# Side-chain changes in a nanobody against an Asticcacaulis DUF559 protein

The target was the DUF559 domain-containing protein from Asticcacaulis.

Target sequence: MRPQIKLPLARKLRREMTPPEVMIWSRLKGAPNSELRFRRQHPVGPYVLDFYCAKARLAIEIDGQIHGLAVVAHKDEQRDTWLRSQGIDVIRINAADVMADADAVAGIIWDSASARLQR

Starting nanobody, numbered sequentially along the chain: QVQLQESGGGLVQAGGSLRLSCTYSGQIFGIEIMGWFRQAPGKERETVATILRDRGRTQYADAVKGRFTISRDNAKDTVYLEMNSLKPEDTAVYYCASGRTISFSGDYDNWGQGTQVTVSS

Every structure and binding effect described here was predicted by computation, not measured.

## Candidate 1: R100Y and F104S

The predicted effect of R100Y with F104S, both in CDR3, was strongly negative. In the parent, binder Arg100 only grazed target Arg92, while Phe104 hydrogen-bonded through its backbone to target Asp97. The candidate could not be placed reliably on the target. Serine could in principle make the same backbone bond, so the old contacts did not explain the loss. The starting design remained the parent.

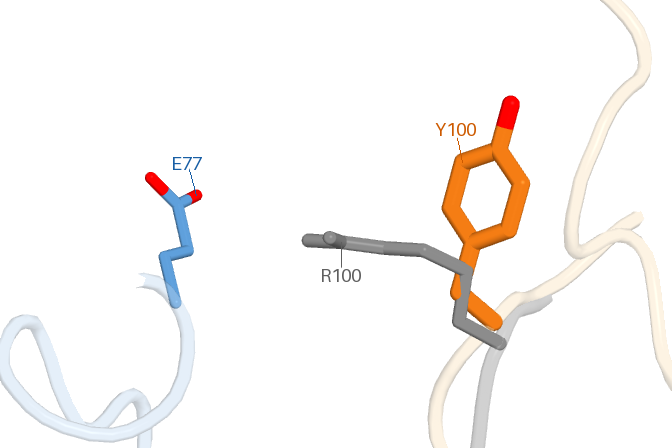
R100Y laid onto the parent's pose near target Glu77, with the old side chain gray, the new one orange and target residues blue. Here and below, any dashes link polar atoms that lie close in one sampled model; the description keeps to bonds found in a majority of the models.

## Candidate 2: R100L and I102F

Pairing R100L with I102F gave a large predicted loss, and neither was kept. Binder Ile102 had nestled among target Ile91, Ile93 and Ile108, its backbone hydrogen-bonded to that of target Arg92 and Asn94. No dependable pose emerged. A phenyl ring may have been too bulky to preserve that strand pairing, although R100L could also have contributed.

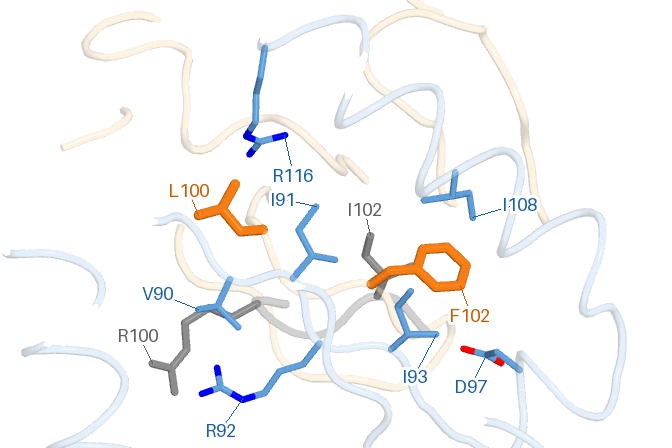
I102F and R100L, with target Ile91, Arg92, Ile93 and Ile108.

## Candidate 3: L52F and D54K

The CDR2 changes L52F and D54K were expected to reduce affinity sharply and were dropped. Binder Leu52 had rested on target Ile108, and Asp54 had made a hydrogen bond to target Ser112 and a salt bridge to target Arg116. The new binding geometry was uncertain. Lysine would plausibly repel that arginine, but its effect could not be separated from the added bulk at position 52.

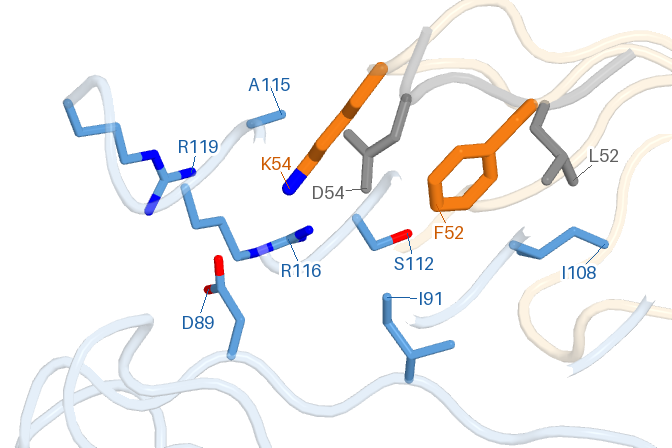
D54K and L52F, with target Ile108, Ser112 and Arg116.

## Candidate 4: D54G and R55N

With D54G and R55N, predicted affinity fell steeply, so the parent stood. Binder Gly54 held no lasting contact, and Asn55 only brushed target Asp111, Ser112 and Ala115, whereas Arg55 had lain against target Ser114 and Ala115. Binder Leu52 and Ile102 also lost their packing against target Ile108, suggesting that the loosening spread from CDR2 to CDR3.

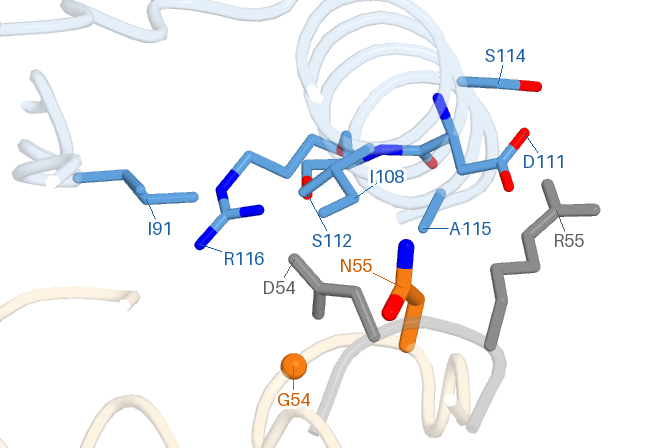
R55N and D54G, with target Asp111, Ser112, Ala115 and Arg116.

## Candidate 5: R57N

R57N alone was predicted to impair binding severely and was discarded. Binder Arg57 had stretched over target Gly107 and Ile108, hydrogen-bonding to the glycine's backbone and forming a salt bridge with target Asp111. The candidate had no trustworthy pose. Asparagine, short and neutral, probably lacked both the reach and the charge for this part of the helix.

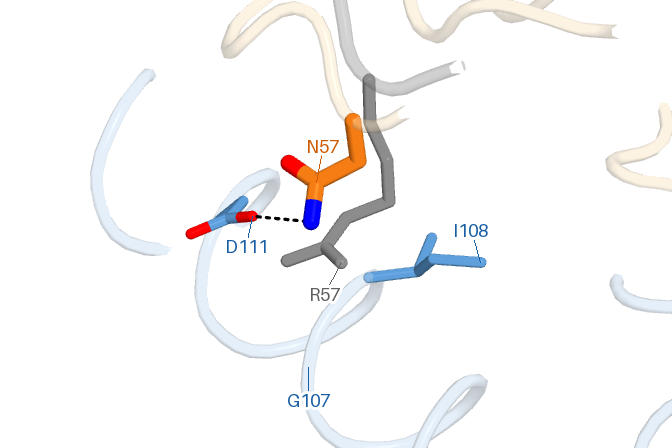
R57N, with target Gly107, Ile108 and Asp111.

## Candidate 6: D54S

A large predicted loss followed D54S, which was not retained. Binder Ser54 stayed in faint contact with target Ser112, Ala115 and Arg116, but the hydrogen bond and salt bridge were gone. This single change suggested that a small polar group was insufficient here and that the carboxylate itself mattered.

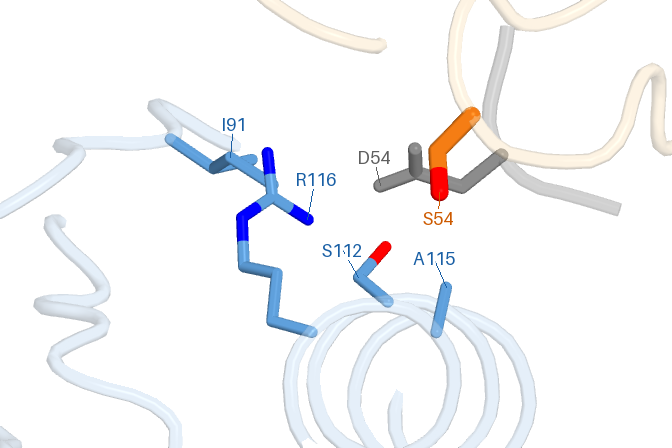
D54S, with target Ser112, Ala115 and Arg116.

## Candidate 7: D54S and F104N

Combining D54S with F104N had a strongly negative predicted effect, leaving the parent in place. Without a reliable pose, the fate of the backbone bond from binder position 104 to target Asp97 was unknown. D54S had already been costly alone, so little could be concluded about F104N.

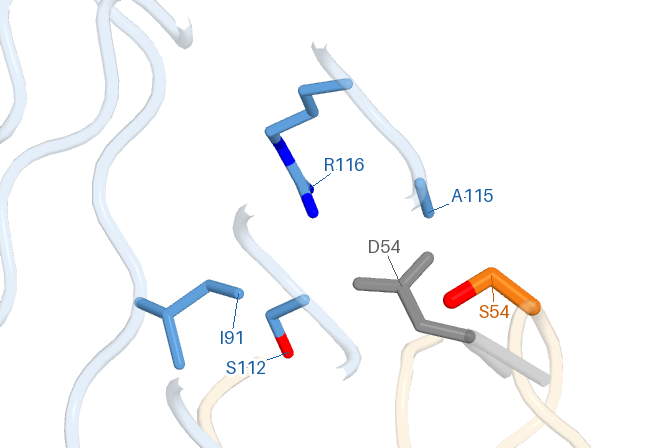
D54S laid onto the parent's pose, with target Ser112, Ala115 and Arg116.

## Candidate 8: L52F and R57T

L52F with R57T was expected to reduce affinity greatly, and both were set aside. The original binder residues had both touched target Ile108, and the candidate found no convincing placement. Threonine could not replace the salt bridge to target Asp111, a likely cause given the R57N result, though the aromatic ring may have added crowding.

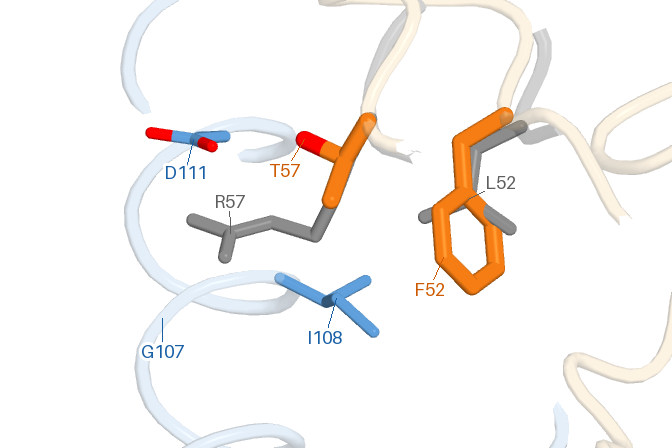
R57T and L52F, with target Gly107, Ile108 and Asp111.

## Candidate 9: R53L and T101Y

Predicted affinity fell far below the parent's with R53L and T101Y, and neither went forward. Binder Arg53 had sat near the like charge of target Arg116, and Thr101 had leaned on target Arg92 and Ile93. The new pose was unresolved. Any relief of repulsion was apparently outweighed, perhaps because tyrosine fitted poorly against the strand or leucine disturbed CDR2.

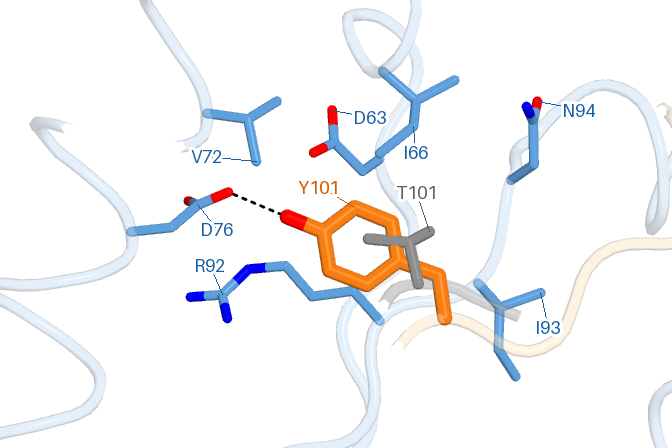
T101Y, with target Arg92, Ile93 and Asn94.

## Candidate 10: R55L

R55L brought a predicted loss, milder than the earlier ones, and was not adopted. Binder Leu55 lay against target Asp111 and Ala115 instead of Ser114 and Ala115, and binder Arg57 lost its packing against target Gly107. Binder Thr101, Ser103 and Asp107 gained hydrogen bonds to target Asp63, Asp97 and Asn94, respectively. These mixed shifts did not readily explain the loss, though a greasy side chain beside a carboxylate may have been unfavorable.

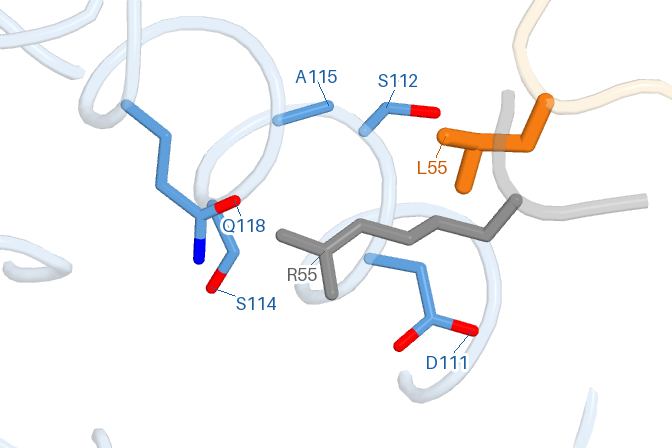
R55L, with target Asp111, Ser114 and Ala115.

## Candidate 11: F29Y and D54L

Together, F29Y and D54L were predicted to impair binding heavily, and the parent was retained. Binder Phe29, in CDR1, had made no persistent target contact, and the candidate's placement was uncertain. Leucine resembles aspartate in shape but cannot make its polar bonds to target Ser112 and Arg116, making D54L the likelier cause, though it was not isolated.

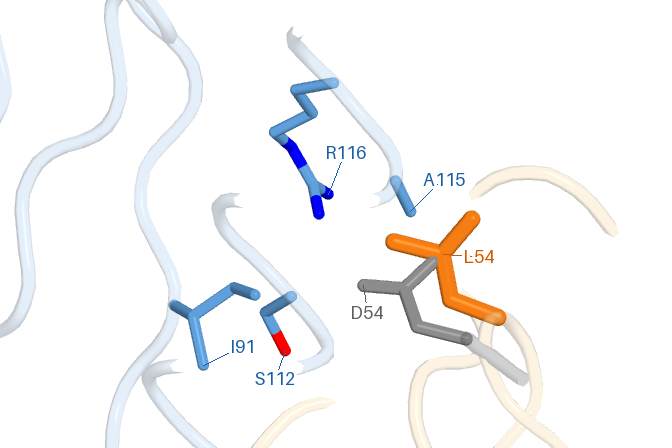
D54L laid onto the parent's pose, with target Ser112, Ala115 and Arg116.

## Candidate 12: R53Y and D54L

R53Y with D54L produced a large predicted loss and was rejected. No well-defined complex emerged. Removing the binder's positive charge near target Arg116 apparently could not compensate for removing the neighboring salt bridge, although the tyrosine may have carried its own cost.

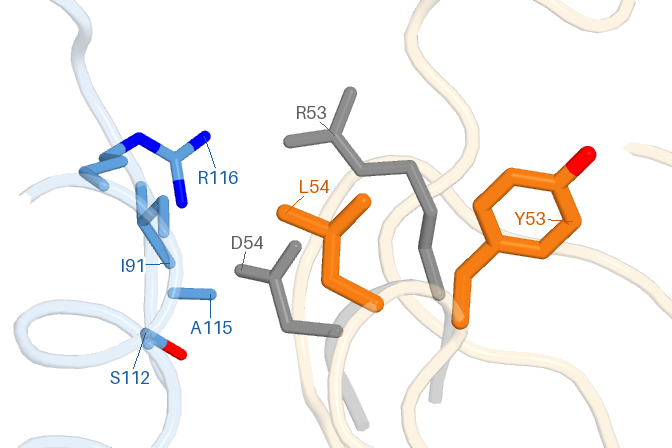
D54L and R53Y, with target Ser112, Ala115 and Arg116.

## Candidate 13: E32N and R100Q

With E32N and R100Q, predicted affinity rose, and this candidate became the parent. Binder Asn32 skimmed target Ile91, just as Glu32 had. Binder Gln100 exchanged arginine's marginal contact with target Arg92 for a hydrogen bond to target Lys75. A neutral amide plausibly suited these basic neighbors better than another positive charge, but neither change was tested alone.

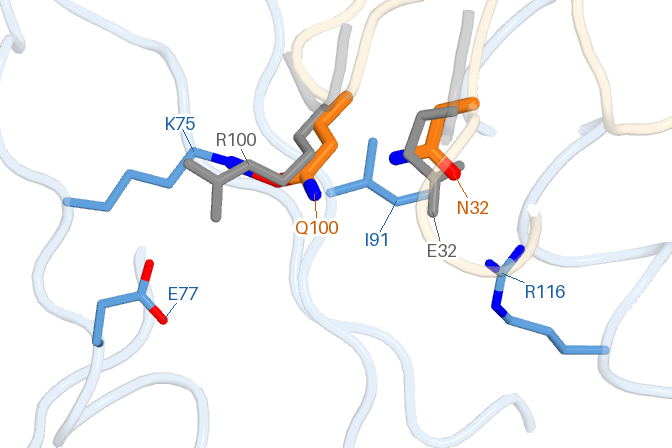
R100Q and E32N, with target Lys75, Glu77, Ile91 and Arg116.

## Candidate 14: I28T and L52I

Adding I28T and L52I was expected to enhance affinity, and both were carried forward. Binder position 28 had no stable target contact before or after, and Ile52 met target Ile108 as leucine had. The contacts therefore left the gain unexplained. Isoleucine may have fitted more snugly, or threonine may have helped CDR1 indirectly.

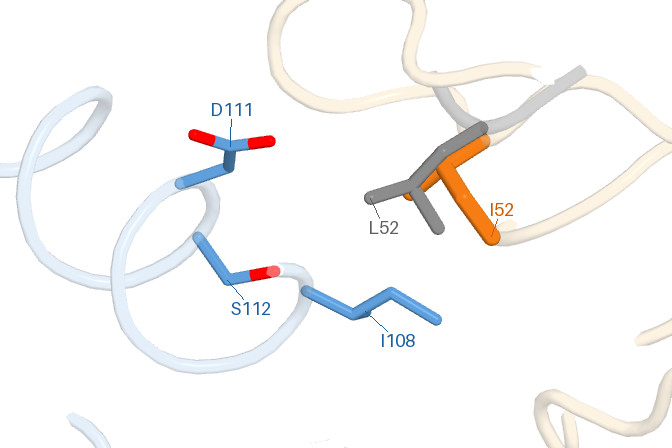
L52I, with target Ile108, Asp111 and Ser112.

## Candidate 15: R55G

The predicted effect of R55G was positive, making this candidate the new parent. By this stage binder Arg55 rested against target Asp111, which Gly55 scarcely reached. Binder Arg57 also lost its hydrogen bond to the backbone of target Gly107. Thinner contacts could not account for the gain. Glycine may instead have eased a loop conformation less accessible to arginine or leucine. Its earlier neighbor in the series, asparagine, had been tried only alongside D54G.

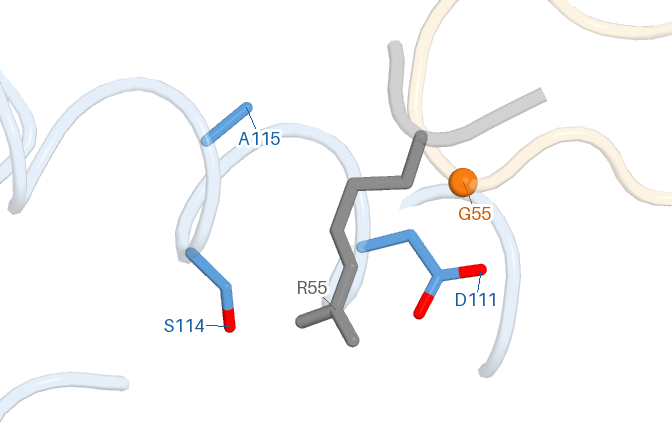
R55G, with target Asp111, Ser114 and Ala115.

## Candidate 16: D54F and I102M

D54F and I102M led to a large predicted loss, and neither was kept. In the parent, binder Asp54 engaged target Ser112, Ala115 and Arg116, while Ile102 still sat among the target's isoleucines. The candidate could not be positioned with confidence. Losing the carboxylate probably hurt, as it had before, so the effect of the more flexible methionine remained unknown.

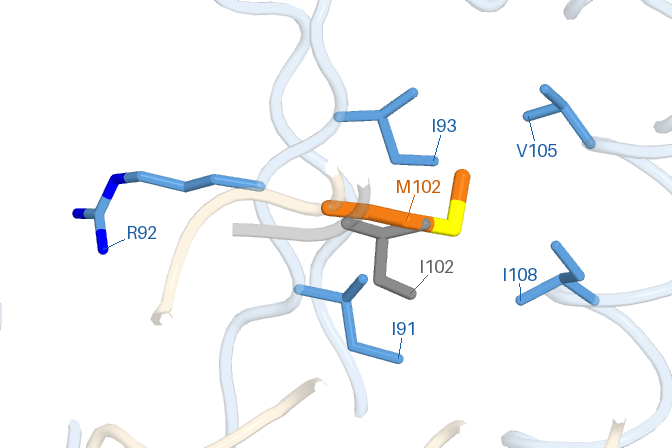
I102M, with target Ile91, Ile93, Val105 and Ile108.

## The resulting design and what the predictions favored

Candidate 15 was the best design, carrying I28T, E32N, L52I, R55G and R100Q. It showed a large predicted gain over the start, with a confidently modelled interface.

Final sequence: QVQLQESGGGLVQAGGSLRLSCTYSGQTFGINIMGWFRQAPGKERETVATIIRDGGRTQYADAVKGRFTISRDNAKDTVYLEMNSLKPEDTAVYYCASGQTISFSGDYDNWGQGTQVTVSS

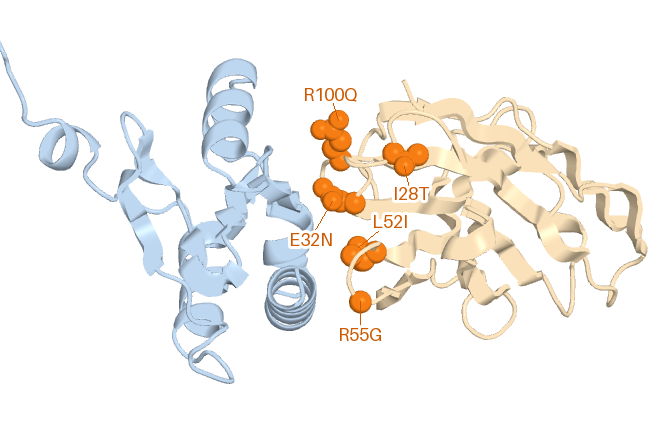
The whole final complex, with the target pale blue, the binder pale orange and side chains that differ from the start as orange spheres.

The predictions favored a binder that held the target's helix with CDR2 and its strand with CDR3. In CDR2, that meant aspartate at 54 for target Ser112 and Arg116, arginine at 57 for target Asp111, and an aliphatic residue at 52 against target Ile108. In CDR3, binder Ile102 joined the hydrophobic patch of target Ile91, Ile93 and Ile108 while pairing with the strand's backbone. Binder Thr101 and Ser103 flanked it, and the backbone of Phe104 reached target Asp97. At the margins, the predictions favored glycine at binder position 55 and, as a pair, neutral amides at 32 and 100.

The clearest things to avoid were replacing binder Asp54 or Arg57 and, less severely, putting leucine at 55. Aromatic residues at 52, 101 or 102 also accompanied large predicted losses, though always alongside another change.